The surface this nanobody covers on its target, a head decoration protein, brings together a helix, neighbouring strands and a loop near the C-terminus. It mixes hydrophobic side chains with histidines and positively charged lysine and arginine.

Target: MTPDQALASHRRMLAQAGSGAVLVRRYAGKGVSRAIVAEASALAKVTMYKPEQLVGGIVQGDRKAIVLVDPDAAVAPGQVALTAMLPLSNDDKLVISGREAAIQGVDDQARRIHGVLIALEIQVRG

Starting nanobody: DVQLVESGGGVVQPGGSLRLSCVASGYFSSIYDMGWYRQAPGKEREKVAHIRSGGSTNYADSAKGRFTISRDESKNTVYLQMNSLRPEDTAAYYCRAEGIFDDEPYWGQGTLVTVSS

This is the structural model for those sequences.
């Protein structure tokens, strides 16, 4: 399977499952000057961690978001492409179903096909 | 939906070699990580090695220097070359695969490796 075939397959799978977009949000500034400086929408699958996965800084109530990295995704007005925000960090936020969650970790290395990044795995809290 | 079938297990003398194979079949949009686990009688299943789509490998300490994992992505196949086998390598060896958007890994049925004189 090629990277383009993987992207197309997963784009279709996420659409079929009724998965909503998540919003990746970046802030700049401190205290009362803290403001959103970038946002990107991306298709994602969000699930809860199982009890056996609650190790290494993952706690009950955390969620796992597997976020499609689609370089061909349409960019909404006022937003940027997700690829323009990479790499993400724990200072970024993920908005799921309209509610902001804190990023606890980002894996941007593992979910690749022939070296091409297909998805992020993001641990979120909140 | 995805099935993993291991082969290549058997009985071998200490110091011998075996090559395990695992073929993934069924609907298979993207597997990004494949690997081998093993379980000796009365023990917990433990990682032996895994390989990512880009060729990056990781080995358990017990396997380093003796075992080599490789992958043929065109055939959805992972191999484990096991050299210098010891009696403590006796176990059922299980293939494991992870898909990009799958919540759970896929597991094979296992292939038995027995190292004895």
């Amino acid at each position: 399977m090629t990277p383009d075939q993987a992207l197309a397959s997963h784009r279709r799978m996420l659409a079929q499952a009724g998965s909503g977009a998540v919003l990746v949000r970046r802030y700049a500034g401190k205290g009362v000057s803290r403001a959103i400086v970038a946002e990107a929408s991306a298709l994602a699958k969000v699930t809860m961690y199982k009890p056996e996965q609650l190790v290494g800084g993952i706690v009950q109530g955390d969620r796992k978001a597997i976020v499609l990295v689609d370089p061909d995704a349409a960019v909404a007005p006022g937003q940027v492409a997700l690829t323009a925000m990479l790499p993400l960090s724990n200072d970024d936020k993920l908005v799921i179903s309209g509610r902001e969650a804190a990023i606890q970790g980002v894996d941007d290395q593992a979910r690749r096909i022939h070296g091409v990044l297909i998805a992020l795995e993001i641990q979120v809290r909140g | 939906d995805v099935q993993l079938v291991e082969s290549g297990g058997g009985v071998v003398q200490p110091g011998g070699s075996l090559r395990l194979s695992c073929v993934a079949s069924g609907y298979f949009s993207s597997i990004y990580d494949m690997g081998w686990y093993r379980q000796a009688p009365g023990k917990e299943r433990e990682k032996v090695a895994h390989i990512r789509s880009g060729g990056s490998t990781n080995y358990a300490d017990s396997a380093k220097g003796r075992f080599t994992i490789s992958r043929d992505e065109s055939k959805n196949t992972v191999y484990l070359q096991m050299n210098s086998l010891r009696p403590e390598d006796t176990a059922a060896y299980y293939c494991r695969a992870e898909g990009i958007f799958d919540d759970e890994p896929y597991w094979g049925q296992g292939t038995l490796v027995t190292v004895s004189s």

All structures and effects on binding are computed, not measured. Each round makes replacements in the template, the best design so far. Numbering is sequential along each chain, and residues belong to the binder unless marked as the target's.

Problem 1. What does S29W do in CDR1?

Solution. Computed binding goes down sharply. S29 only grazes target H10, and with tryptophan the binder cannot be placed reliably. The bulky ring may be hard to accommodate in this version of the binder.

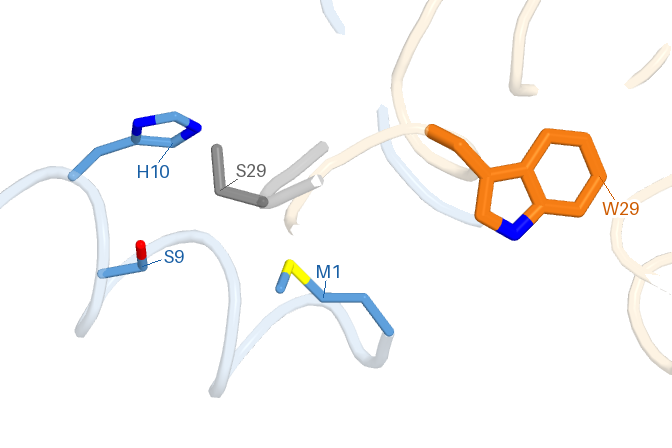
S29W overlaid on the template pose near target M1, S9 and H10, with the old side chain gray, the new one orange and the target blue. In every panel, a dashed line is a polar contact in that particular model; the discussion ignores those that don't recur across predictions.

Problem 2. How does S30V/G54D/E104L, spanning all three CDRs, fare?

Solution. Predicted binding is essentially unchanged, so the template stays. S30 touches only target I113, whereas V30 also reaches target M1, A6 and H10. D54 rests against target H114. L104 contacts target K50 and Q53 but gives up glutamate's salt bridge to the lysine. Gains and losses may cancel.

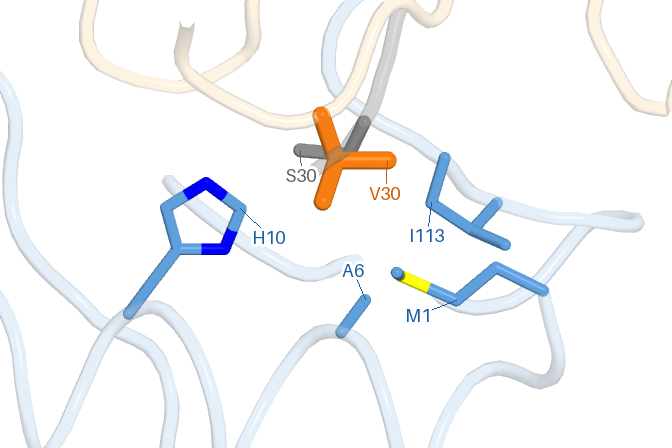
S30V with target M1, A6, H10 and I113.

Problem 3. What about S30V alone?

Solution. The modelled interface improves, and V30 enters the template. Valine keeps target I113, adds target M1, A6 and H10, and hydrogen-bonds to that histidine through its backbone. Its nonpolar branches plausibly suit this gap between helix and loop. Elsewhere, E98 gains a salt bridge to target R111. In round 2, G54D, E104L or both apparently offset the benefit.

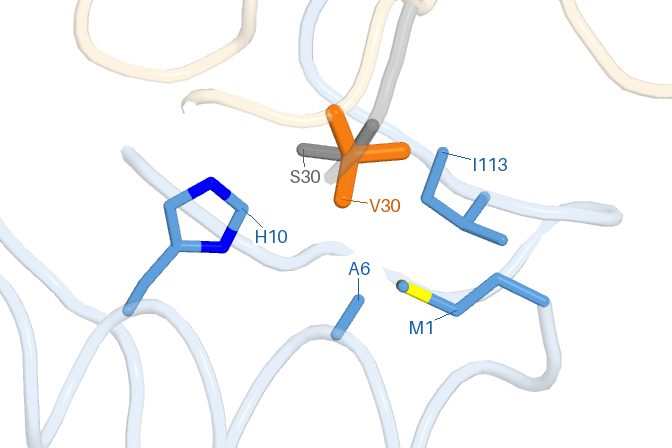
S30V among target M1, A6, H10 and I113.

Problem 4. What follows from E104G in CDR3?

Solution. The modelled interaction gets much weaker. E104 hardly meets target K50 in this template, so contacts do not explain why the variant lacks a dependable pose. Glycine may make the loop too flexible.

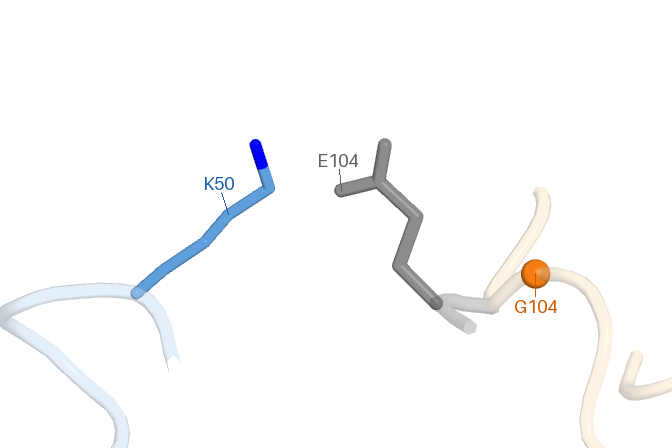
E104G overlaid on the template pose beside target K50.

Problem 5. How does S29W/G54P/D103E, one replacement per CDR, compare?

Solution. Computed binding goes up, and all three are carried forward. W29 trades serine's hydrogen bond with target H10 for packing along target H10, M13 and L14. P54 lies against target G115. The longer E103 keeps target T47 and forms a salt bridge with target K45, while a backbone bond to target K64 disappears. No single replacement can be credited, but the contrast with round 1 suggests that tryptophan's effect depends on its surroundings.

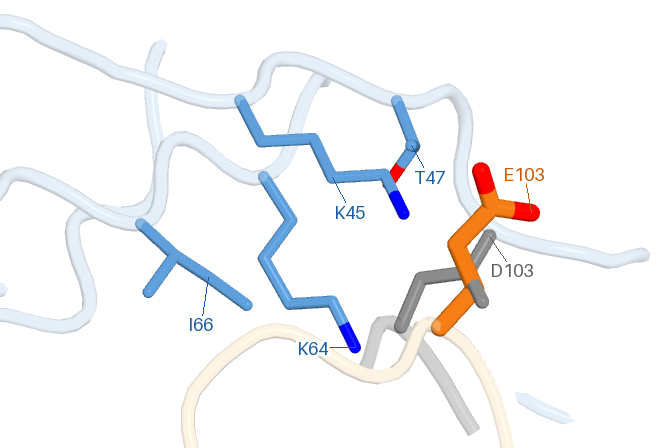
D103E with target K45, T47, K64 and I66.

Problem 6. What is the effect of Y27R in CDR1?

Solution. Predicted binding is greatly reduced. Neither residue contacts the target consistently, yet F28 loses target M13, and S53 loses target R112 and G115. The effect seems indirect, perhaps because tyrosine supports the shape of CDR1.

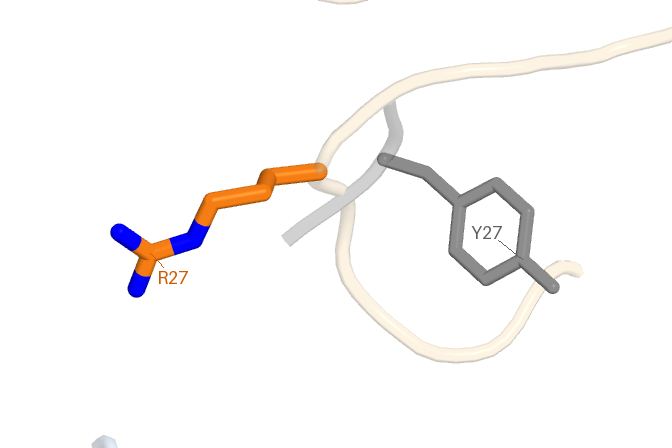
Y27R, with the old binder overlaid on the new pose.

Problem 7. Where does W29I/E98Q/E103Q, in CDR1 and CDR3, lead?

Solution. The modelled interface deteriorates badly, leaving no credible pose. Isoleucine offers the target helix less surface than tryptophan, and neutral glutamines cannot keep the salt bridges to target R111 and K45. These effects cannot be separated here.

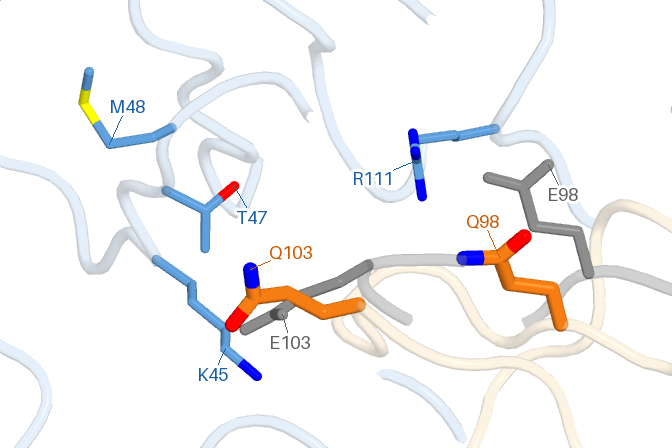
E103Q and E98Q with target K45, T47, M48 and R111.

Problem 8. What happens with F101R in CDR3?

Solution. It is expected to hurt severely, and the binder's placement becomes uncertain. F101 nestles among target H10, L14, K45, I66 and L68. A largely hydrophobic pocket edged by lysine is probably a poor home for a positive charge.

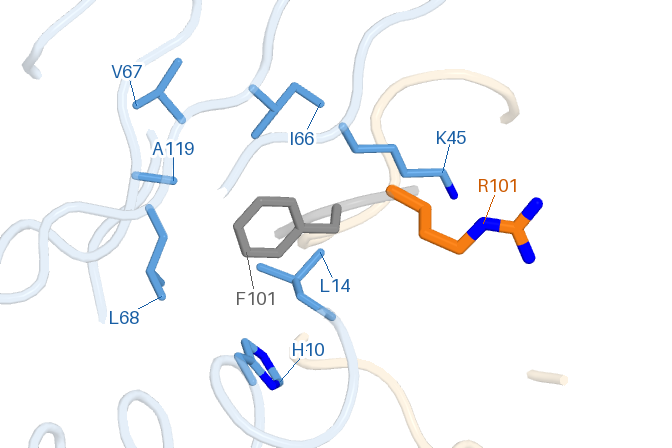
F101R overlaid on the template pose with target H10, L14, K45, I66, V67, L68 and A119.

Problem 9. How does Y32V in CDR1 turn out?

Solution. Computed binding falls steeply, with no convincing pose. Y32 lies against target A110 and R111 and hydrogen-bonds to the arginine. Valine lacks the hydroxyl and is probably too short to replace the ring.

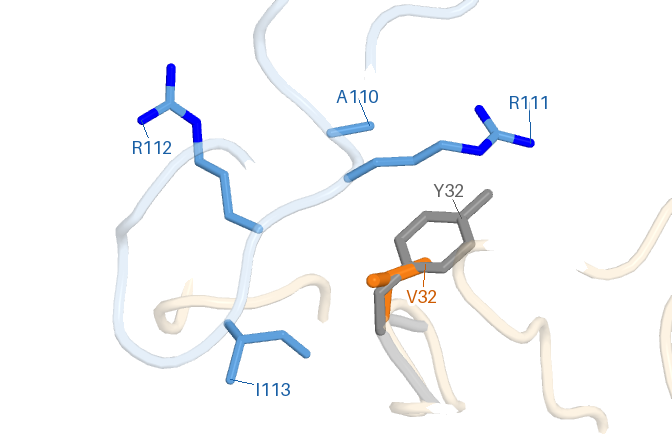
Y32V overlaid on the template pose near target A110 to I113.

Problem 10. What comes of I31V/Y32L/I100T, in CDR1 and CDR3?

Solution. The modelled interaction becomes far weaker, and no reliable arrangement emerges. I31 merely brushes target I113, but I100 fits against target H10, R111 and I118. A smaller, polar threonine there could be costly, as could losing the Y32 ring.

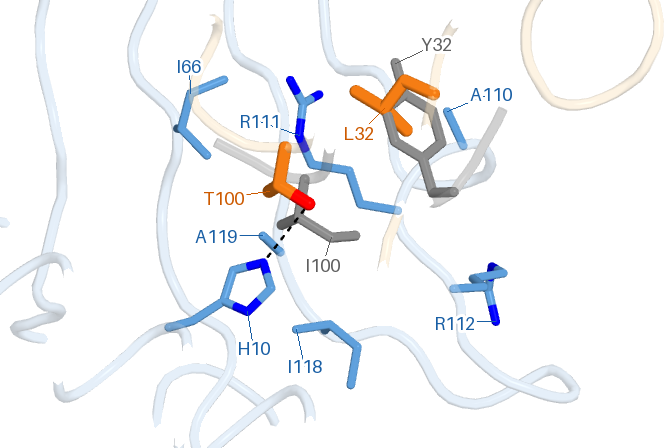
I100T and Y32L with target H10, I66, A110, R111 and I118.

Problem 11. What does F28E/R52S/E104D do across the three CDRs?

Solution. Predicted binding is heavily reduced, and the pose is unresolved. A charge replaces the ring touching target M13, serine shortens the side chain meeting target A110, and aspartate has less reach toward target K50. Any of these might contribute.

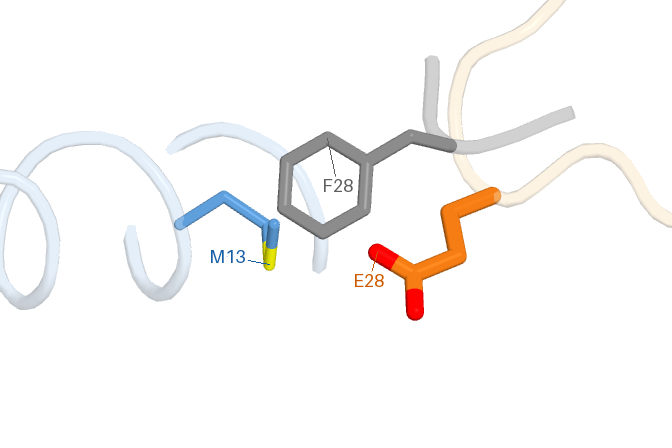
F28E beside target M13.

Problem 12. How does V30T/Y32E/E103K, in CDR1 and CDR3, perform?

Solution. This combination is expected to hurt greatly and yields no trustworthy pose. Threonine adds polarity between target M1 and I113, glutamate removes the ring beside target R111, and lysine may repel target K45. Their individual shares are unknown.

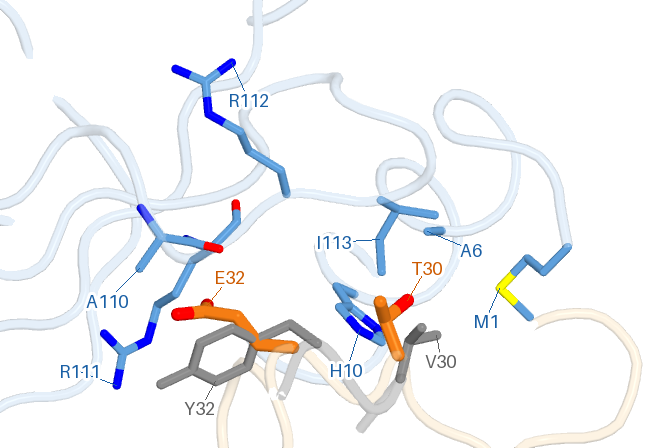
V30T and Y32E overlaid on the template pose near target M1, H10, A110, R111 and I113.

Problem 13. What results from E98Y in CDR3?

Solution. The modelled interaction gets stronger, so Y98 joins the template. The salt bridge to target R111 is gone, tyrosine finds no lasting target partner, and E103 stops packing against target K45. Contacts do not explain the gain, but the E98 bridge appears dispensable.

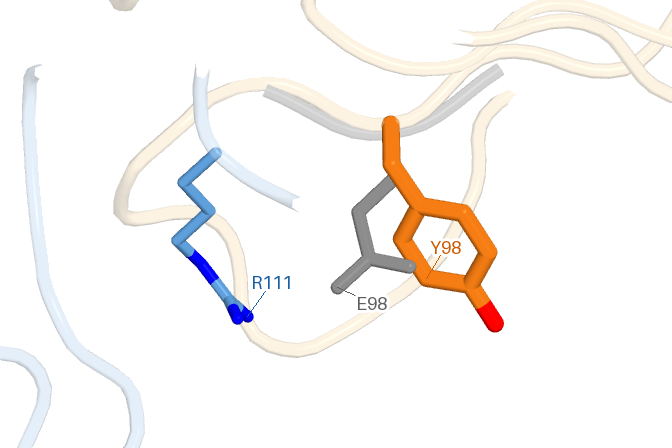
E98Y near target R111.

Problem 14. What about W29H/V30Q/R52I, in CDR1 and CDR2?

Solution. Computed binding drops a long way, without a well-defined pose. Histidine and glutamine bring polarity where W29 and V30 cover the target helix and target I113, which may spoil the packing. Replacing R52 beside target A110 could also matter.

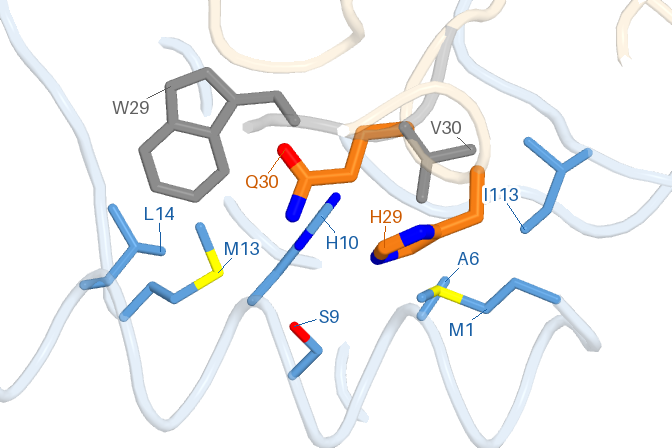
V30Q and W29H overlaid on the template pose near target M1, H10, M13, L14 and I113.

Problem 15. How does I31P in CDR1 fare?

Solution. The modelled interface deteriorates. Both residues only skim target I113, but F28 loses target M13 and W29 loses target H10 and M13. Added contacts from F101 and E103 do not compensate. Proline's constrained backbone may pull its neighbours away from the helix.

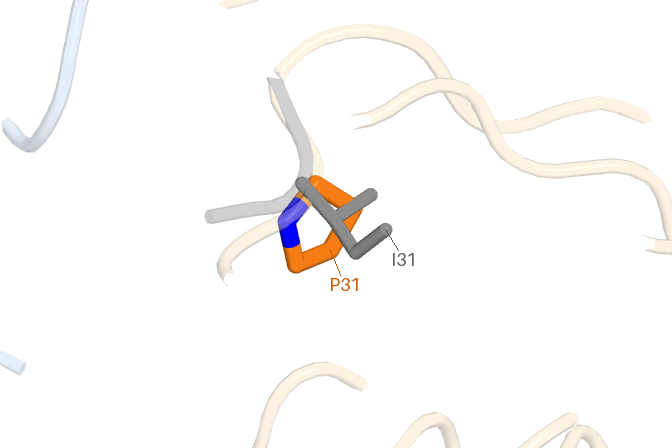
A close view of I31P.

Problem 16. What does V30S/I31V/Y32F, all in CDR1, bring?

Solution. Predicted binding is much reduced, and the binder shifts. S30 retains only target I113, F32 retains only target R111, and W29 leaves target H10 and M13. R52 pairs with target E121 but approaches the like charge of target R111. Lost helix packing is a likely contributor.

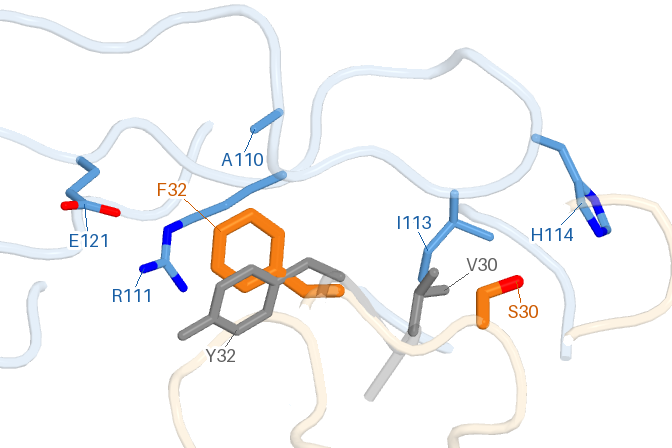
V30S and Y32F near target A110, R111, I113, H114 and E121, with the old binder overlaid on the new pose.

Problem 17. And Y32F by itself?

Solution. The modelled interaction weakens drastically, leaving the pose in doubt. Only a hydroxyl is removed, so a ring alone seems insufficient beside target A110 and R111. Y32 hydrogen-bonds to that arginine in an earlier template but not in this one, so the hydroxyl's exact role is unclear.

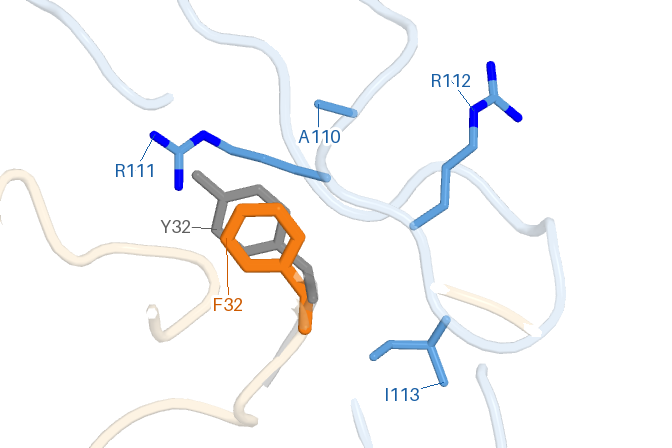
Y32F with target A110 to I113.

Problem 18. How does Y27R/I31V/Y32F in CDR1 compare?

Solution. Computed binding goes far down. F32 still meets target A110 and R111, and R52 gains a salt bridge to target D107, but F28 loses target M13 and W29 loses target M13 and L14. This agrees with the separate results for Y27R and Y32F.

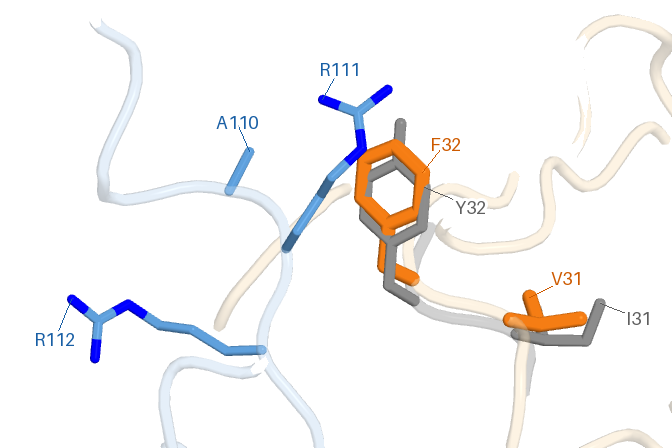
Y32F and I31V with target A110, R111 and R112.

The best design is the template from round 13, carrying S29W/S30V/G54P/E98Y/D103E. Its predicted binding is greatly improved over the start, with moderate confidence in the modelled interface.

Final nanobody: DVQLVESGGGVVQPGGSLRLSCVASGYFWVIYDMGWYRQAPGKEREKVAHIRSPGSTNYADSAKGRFTISRDESKNTVYLQMNSLRPEDTAAYYCRAYGIFDEEPYWGQGTLVTVSS

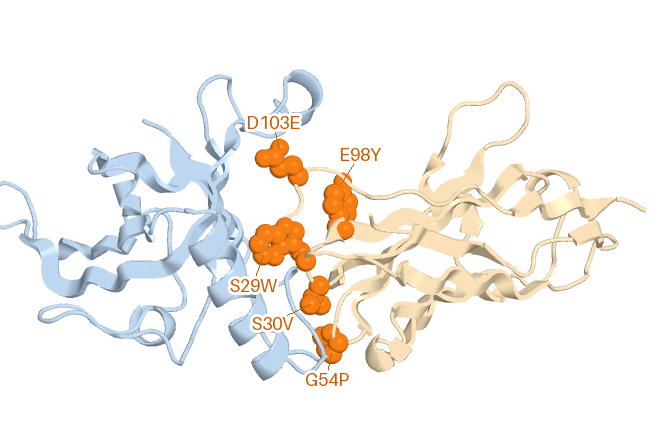
The final complex, with the target pale blue, the binder pale orange and the replaced side chains as orange spheres.

For this target, the predictions favor hydrophobic packing around the helix: a small nonpolar valine at binder position 30 and an aromatic F101 reaching target L14, I66 and L68. They also favor tyrosine specifically at position 32, against target A110 and R111. F28, W29 and I100 extend the nonpolar surface, though their benefits are not isolated, and W29 alone is expected to hurt the starting design. Around this core, S53, P54 and framework E73 meet the target loop, E103 rests on target T47, and an acidic E104 pairs with target K50. Not every salt bridge needs keeping, since tyrosine is preferred to glutamate at 98. The predictions argue against arginine at 101, glycine at 104, and replacements such as Y27R or I31P that seem to unsettle CDR1 from positions with little target contact of their own.